A glutamate sits on a loop in the middle of our binding site, with helices to one side and strands to the other. It belongs to the target, a bacterial helix-turn-helix transcriptional regulator of the ArsR family.

Here is the target sequence: MDFDKTKNYAREAEILKALGHPVRLKIVAGLLSETCNVKKIWECLELPQATVSQHLALLKSKGIIEGHRTGVEVFYTVISDDARRIVQAVFQLSNPL

And here is our starting antibody Fv: VH: QVQLVQSGAEVKKPGSSVKVSCKASGYSFIVASYHWVRQAPGQGLEWMGWILPLFDKAQYNEKFKGRVTITADKSTSTAYMELSSLRSEDTAVYYCARSFMDEIYWGQGTTVTVSS VL: DIQMTQSPSSLSASVGDRVTITCKASQNIIRYLAWYQQKPGKAPKSLISSASTLQSGVPSRFSGSGSGTDFTLTISSLQPEDFATYFCQQRLDPPYTFGQGTKVEIK

Predicted starting complex, target first:
Amino acid sequence: MDFDKTKNYAREAEILKALGHPVRLKIVAGLLSETCNVKKIWECLELPQATVSQHLALLKSKGIIEGHRTGVEVFYTVISDDARRIVQAVFQLSNPL
Amino acid sequence: QVQLVQSGAEVKKPGSSVKVSCKASGYSFIVASYHWVRQAPGQGLEWMGWILPLFDKAQYNEKFKGRVTITADKSTSTAYMELSSLRSEDTAVYYCARSFMDEIYWGQGTTVTVSS
Amino acid sequence: DIQMTQSPSSLSASVGDRVTITCKASQNIIRYLAWYQQKPGKAPKSLISSASTLQSGVPSRFSGSGSGTDFTLTISSLQPEDFATYFCQQRLDPPYTFGQGTKVEIK
């Protein structure tokens, strides 16, 4: 791996910081399976909707997820490739091949 | 490198149950969703349900109304689908599929034949 | 439930032809659509996810486009190994329904 002296690591650090919370990590993992909307995410996590909404807002503000409205519901997708890779790596450490 | 290996073909009588296994390798088991899809002879594909082992959560197509149960064994990296009260119209190939990070991998399929 | 309608139900084409298959959703599914290829006696194989994302190991002659309710799978230059049945699936809201399939036959 070549080290680029001009590289700014602030973006990478912000993503790691945003994912460095158990609830947010679970949210992103759940979305990557493409099986949850907002309703399903708080049901899956067994947490109050307001708590989940707070974490979704943070993830959205960091560019990790985006929301899509269809009628009265909002569906979220992961849009950060770095976040996708980090989540995959984290759970592979817990279950090595 | 992801592989899904399903259990072998089954012949069942109406009213009985069948349990199909799907063993995953090559990736962390718990973070992916595992979907069950069936295909009757000469027909299209029909989604039956999913499980996400990370959350210990499953969801089912209401068409099967309590006849289907999807489970996972984390220690063996194996998903299971059980269909009860079998009818002749349940004769189909049953597939498992793994979904994670915008990638979907399919098992080889398990033929279930329901005949009297 | 979201209904998925494919067109055409079957087609015949020659090697080298451009082939286009369409899939229409009964309601807005954004870009939550996958395309699969299935050969006789085999499991489906994933081609496209999220409407346009090519799956690993899938030849670049396959492409997907569309959003909302109207989606297209294109094979830019049909090869002998491409005769198969093609299915779309919406992945927005369960039940995650499939189109009825499009059979592609090579002359």

Every structure and every effect on binding here is computed, not measured. Numbering runs sequentially along each chain, with no antibody scheme.

That glutamate, Glu34, begins in a salt bridge with light-chain Arg91. The heavy chain covers the target's helices, and the light chain its strands. Each mutant is made from, and compared with, the best design so far, which we call the template.

We begin with heavy-chain L52I and F100V, and predicted binding is essentially unchanged. Residue 52 moves from target Ser33 to Thr35, while the smaller Val100 gives up target Leu32 and Gln88 for Ser33. Heavy-chain Leu54 also loses target Phe91. The new contacts may offset the lost ones, and we keep the starting template.

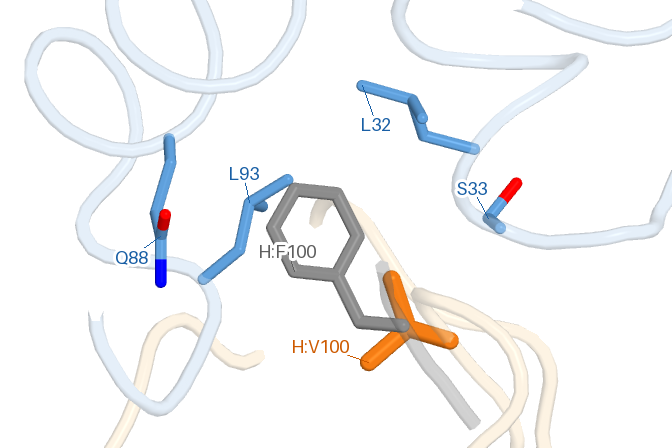
Heavy-chain F100V, with the old side chain gray, the new one orange, and target Leu32, Ser33 and Gln88 blue. Here and below, any dashes link polar atoms that lie close in one sampled model; the text goes by what most predictions agree on, which may be fewer bonds.

With heavy-chain S28T, F55P and F100L, the mutant ranks far lower and cannot be placed reliably on the target. In the template, Ser28 hydrogen-bonds to the target's Phe91 backbone, Phe55 covers target Lys26, Gly30 and Leu45, and Phe100 meets target Leu32 and Gln88. Proline removes a broad ring and constrains the loop, making it a plausible but unproven cause.

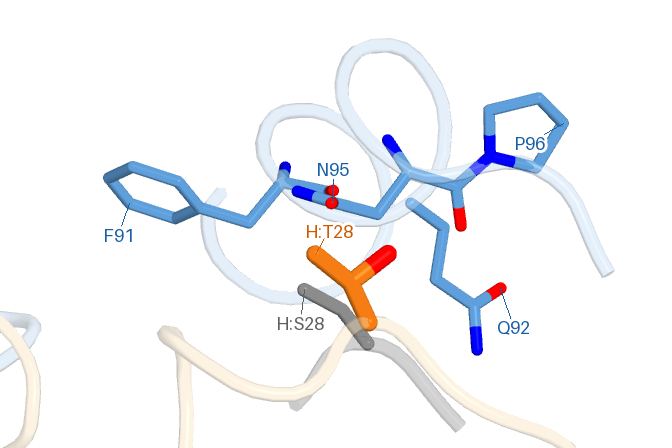
Heavy-chain S28T, laid onto the template's pose, near target Phe91 and Gln92.

Heavy-chain S33L and S99E with light-chain R91I are predicted to destabilize the complex greatly, leaving no dependable model. The edits remove the serine that hydrogen-bonds to the target's Ser33 backbone and the arginine paired with target Glu34. Glu99 might also repel that glutamate.

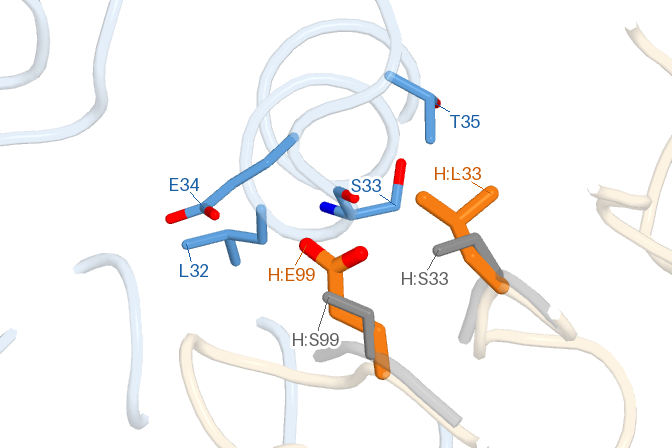
Heavy-chain S99E and S33L, superimposed on the template's pose, beside target Ser33 and Glu34.

Light-chain R91E and L92I give a mutant predicted to bind far worse. Its placement is uncertain, so we reason from the old contacts: Leu92 rests against target Phe75, and Arg91 pairs with target Glu34. Reversing that charge probably turns attraction into repulsion.

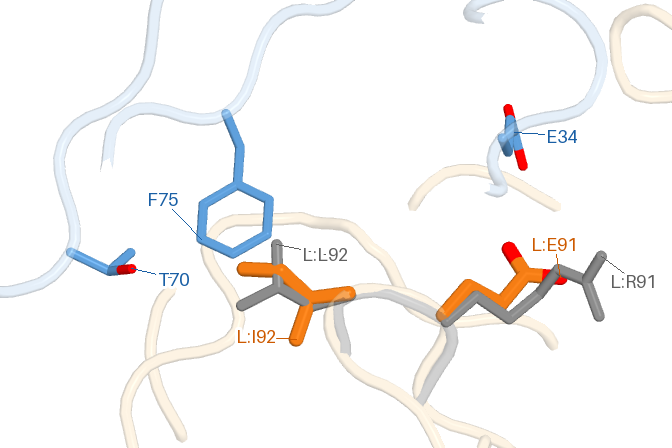
Light-chain R91E and L92I, overlaid on the template's pose, with target Glu34 and Phe75.

Now take heavy-chain W50Y with light-chain Y32F and L92R. Predicted binding is improved. Residue 50 shifts from target Thr35 to Glu34. Phe32, lacking the hydroxyl, keeps target Thr77 and adds Thr35 and Phe75, while Arg92 preserves leucine's contact with target Phe75. Broader packing may explain the gain, though we cannot credit one edit. This mutant becomes the template.

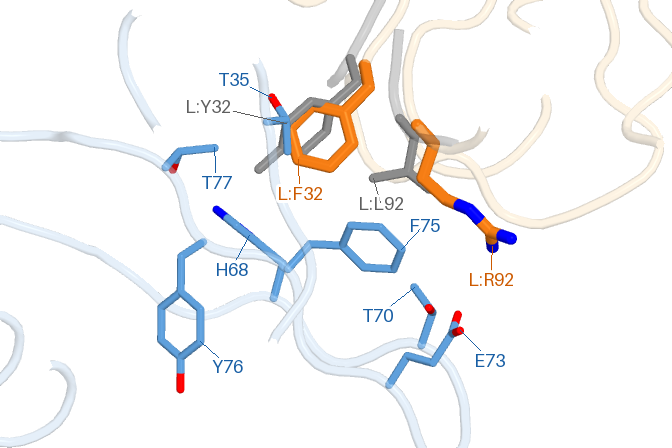
Light-chain Y32F and L92R among target Thr35, Phe75 and Thr77.

Heavy-chain H35K and F100W with light-chain I30H rank lower. Trp100 reaches beyond target Leu32 to Ala29, Ser33 and Val87, and His30 hydrogen-bonds to target Thr70. But Lys35 loses the hydrogen bond that histidine makes to target Glu34, which may outweigh those additions.

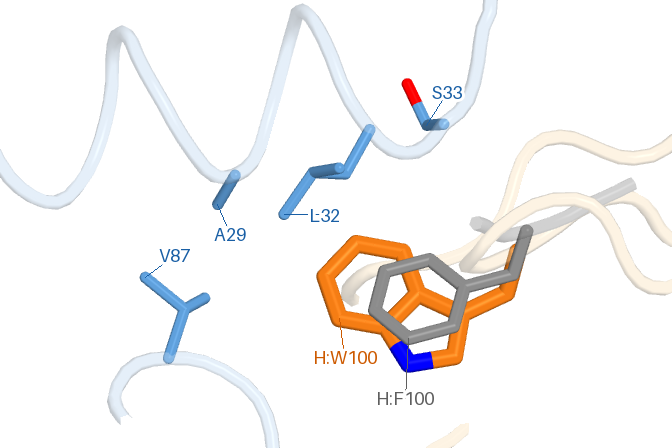
Heavy-chain F100W with target Ala29, Leu32, Ser33 and Val87.

For heavy-chain S33N and F100Q, predicted binding is sharply reduced, and no trustworthy pose emerges. The template's serine hydrogen-bonds to both target Glu34 and the target's Ser33 backbone, and asparagine may be too large to do likewise. Glutamine, meanwhile, puts a polar group where a ring meets target Leu32.

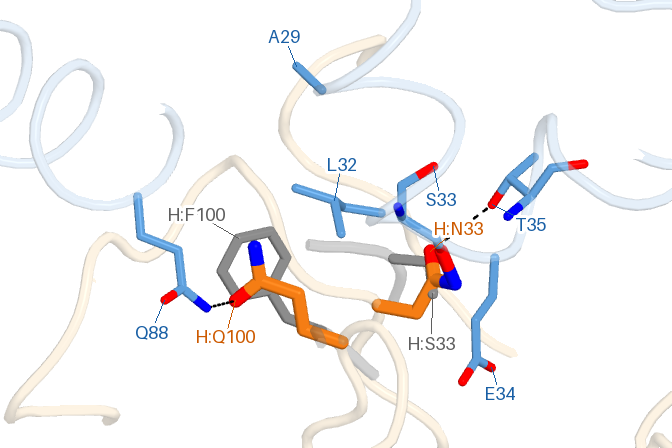
Heavy-chain F100Q and S33N near target Leu32, Ser33 and Glu34.

The mutant carrying heavy-chain L52E and F55W ranks far lower, with its docking unresolved. Leu52 lies just within reach of target Glu34, so an acid there could be repelled. Tryptophan may also overfill Phe55's place against target Lys26, Gly30, Cys44 and Leu45.

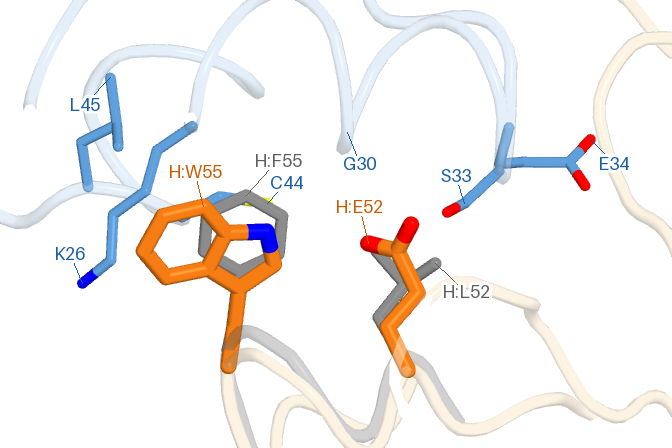
Heavy-chain F55W and L52E, laid onto the template's pose, with target Lys26, Glu34 and Leu45.

Heavy-chain S33T and Y50W with light-chain R91L are predicted to bind much worse. Thr33 keeps its bond to the target backbone, but both it and Trp50 trade target Glu34 for Thr35, and Leu91 cannot form the salt bridge. The pose shifts, and the light chain loses contacts at target His68, Phe75 and Thr77. Perhaps the grip on Glu34 helps align the whole antibody.

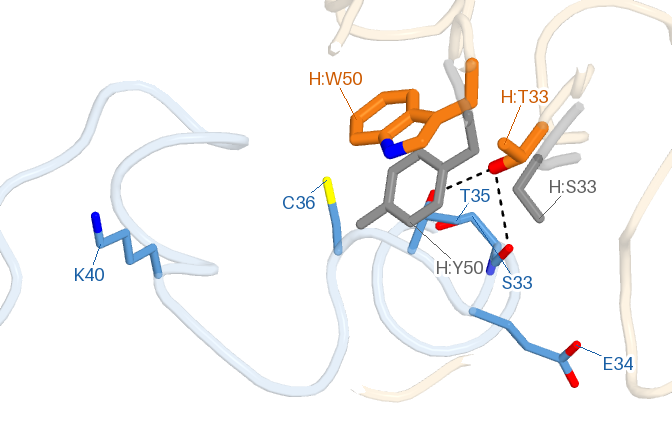
Heavy-chain S33T and Y50W beside target Ser33, Glu34 and Thr35.

With light-chain R91L and R92L, predicted binding is reduced. Either side chain at 92 lies against target Phe75, whereas Leu91 only grazes target Glu34. The missing salt bridge is the likelier cause.

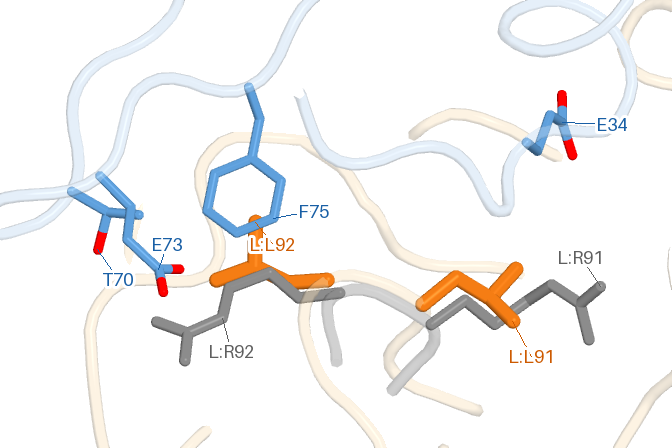
Light-chain R92L and R91L with target Glu34 and Phe75.

Heavy-chain S28T and I30V with light-chain Y96I are predicted to destabilize the complex. Thr28 and Val30 replace faint contacts with closer ones at target Asn95. Ile96, however, loses tyrosine's hydrogen bond to target Glu34 and finds no lasting partner. Gains at the rim apparently fail to cover a loss at the centre.

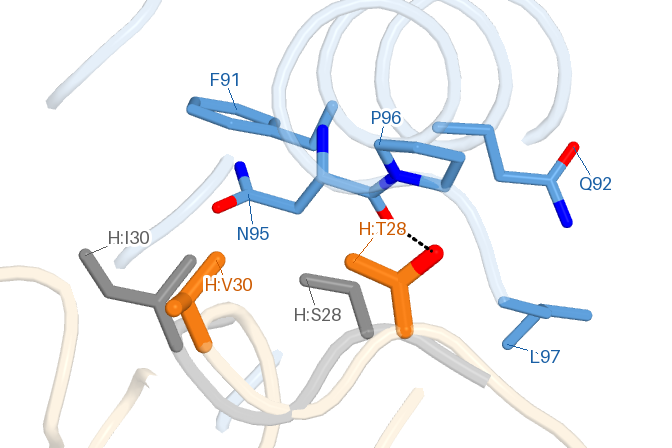
Heavy-chain S28T and I30V near target Phe91 and Asn95.

Next come heavy-chain A32S, F55T and M101Y, and the mutant ranks lower. Residue 32 still only brushes target Ser33. Tyr101 retains the backbone hydrogen bond to target Leu32 and exchanges target Gln88 for Val78. Thr55 keeps target Leu45 but loses Lys26, Gly30 and Cys44, which may account for the drop.

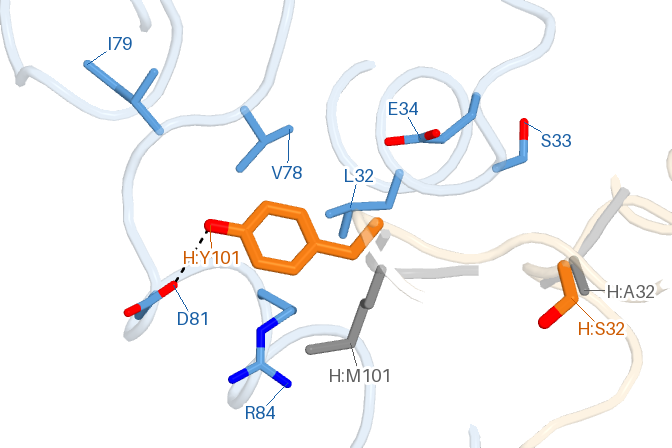
Heavy-chain M101Y and A32S with target Leu32, Ser33, Val78 and Arg84.

Combining heavy-chain V31F, F55L and S99R greatly reduces predicted binding, and the complex cannot be modelled with confidence. Val31 normally touches target Phe91, and Ser99 sits near target Ser33 and Glu34. Both replacements could crowd the interface, while Leu55 offers less surface than the ring it replaces.

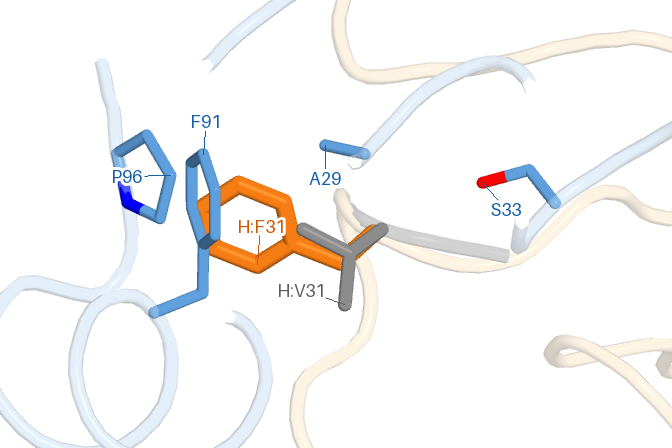
Heavy-chain V31F, superimposed on the template's pose, near target Ala29, Ser33 and Phe91.

Heavy-chain S28R and F55L are predicted to bind worse. Arg28 settles more closely against target Asn95, but Leu55 retains only target Leu45, just as threonine does. This suggests that position 55 needs the ring's shape as well as its hydrophobicity.

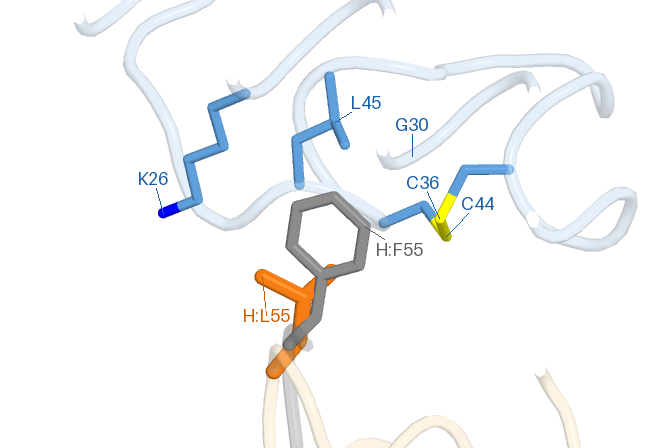
Heavy-chain F55L with target Lys26, Gly30, Cys44 and Leu45.

Heavy-chain Y50M and S99A with light-chain N28S rank far lower. Met50 leaves target Glu34 for Thr35, Ala99 drops a hydroxyl near that glutamate, and Ser28 scarcely reaches target Thr70, which asparagine contacts. These modest changes do not fully explain so large a fall.

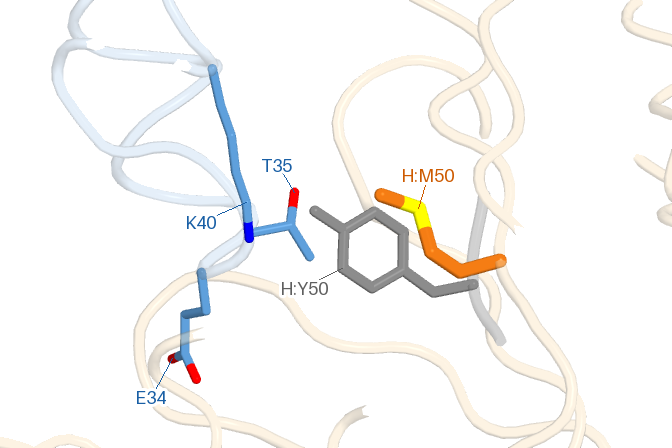
Heavy-chain Y50M beside target Glu34, Thr35 and Lys40.

Heavy-chain M101Y and light-chain Y96W are predicted to stabilize the complex. Tyr101 keeps the backbone bond to target Leu32 and the packing against Leu32 and Arg84, and trades target Gln88 for Val78 and Asp81. A ring with a polar tip plausibly suits that mixed patch. Trp96 gives up the hydrogen bond to target Glu34 but, unlike isoleucine, stays engaged, at target Thr35. Light-chain Phe32 and Arg91 also gain contacts with target Asn37. Since M101Y appears in a lower-ranked mutant too, the credit belongs to the pair, and both edits enter the template.

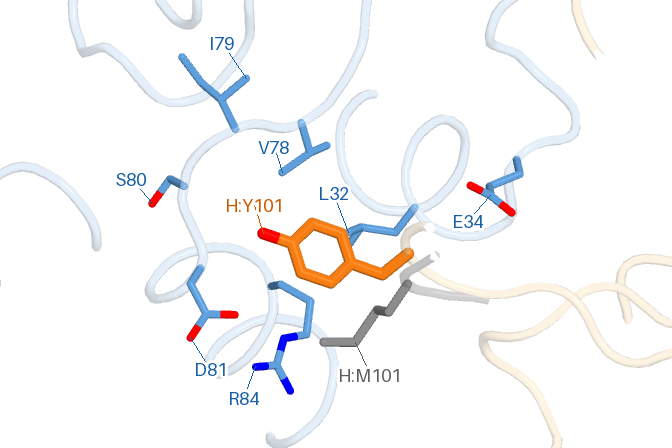
Heavy-chain M101Y among target Leu32, Val78, Asp81 and Arg84.

With heavy-chain S28L, F29N and Y50L, predicted binding is reduced. Residue 28 exchanges contact with target Gln92 for a backbone bond to Asn95, and residue 29 stays marginal. Leu50 touches target Thr35, as Tyr50 does in this template. The cost may lie farther away, where the light chain loses its target Asn37 contacts and its Asn28 leaves target Thr70.

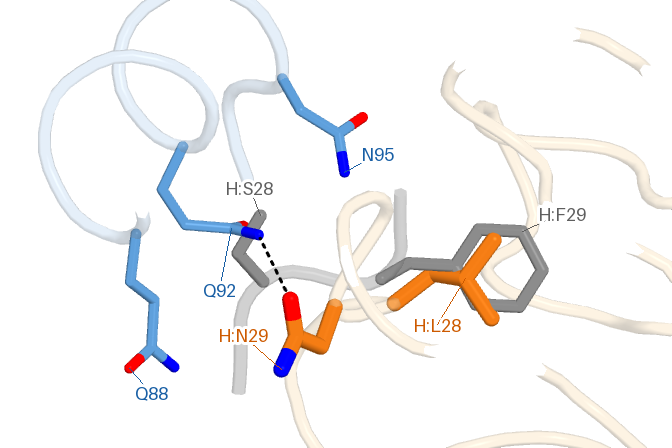
Heavy-chain S28L and F29N, with the template laid onto the new pose, near target Gln88, Gln92 and Asn95.

Our best design therefore carries heavy-chain W50Y and M101Y with light-chain Y32F, L92R and Y96W. It ranks far higher than the start, and its interface is confidently predicted.

Here is its sequence: VH: QVQLVQSGAEVKKPGSSVKVSCKASGYSFIVASYHWVRQAPGQGLEWMGYILPLFDKAQYNEKFKGRVTITADKSTSTAYMELSSLRSEDTAVYYCARSFYDEIYWGQGTTVTVSS VL: DIQMTQSPSSLSASVGDRVTITCKASQNIIRFLAWYQQKPGKAPKSLISSASTLQSGVPSRFSGSGSGTDFTLTISSLQPEDFATYFCQQRRDPPWTFGQGTKVEIK

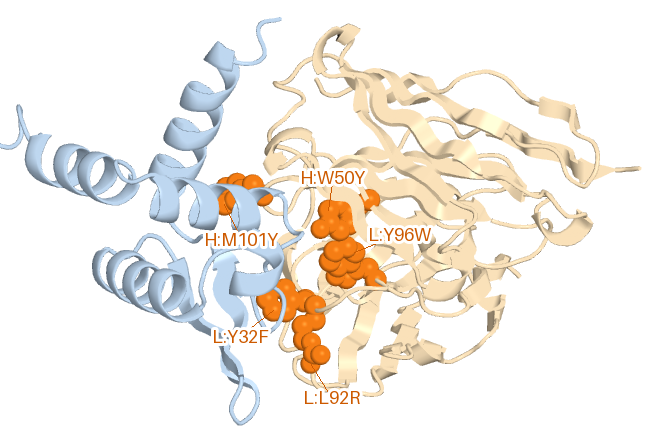
The whole final complex, with the target pale blue, the antibody pale orange, and side chains that differ from the start as orange spheres.

So what does this target want? At the centre, the predictions favor light-chain Arg91 paired with target Glu34, small hydrogen-bonding serines at heavy-chain 33 and 99, and aromatic rings at heavy-chain 50 and light-chain 96 against target Thr35.

Along the helices, they favor heavy-chain Phe55 over target Lys26, Gly30 and Leu45, and heavy-chain Tyr101, together with light-chain Trp96, with the tyrosine's backbone bonded to target Leu32. Heavy-chain 100 stays hydrophobic, with valine tolerated in one pairing. On the strands, they favor light-chain Phe32 and Arg92 against target Phe75.

They disfavor removing the salt bridge, placing acids near target Glu34, enlarging the central serines and replacing heavy-chain Phe55, and extra contacts at target Asn95 do not rescue any mutant. Because every mutant combines edits, these preferences are best supported as combinations.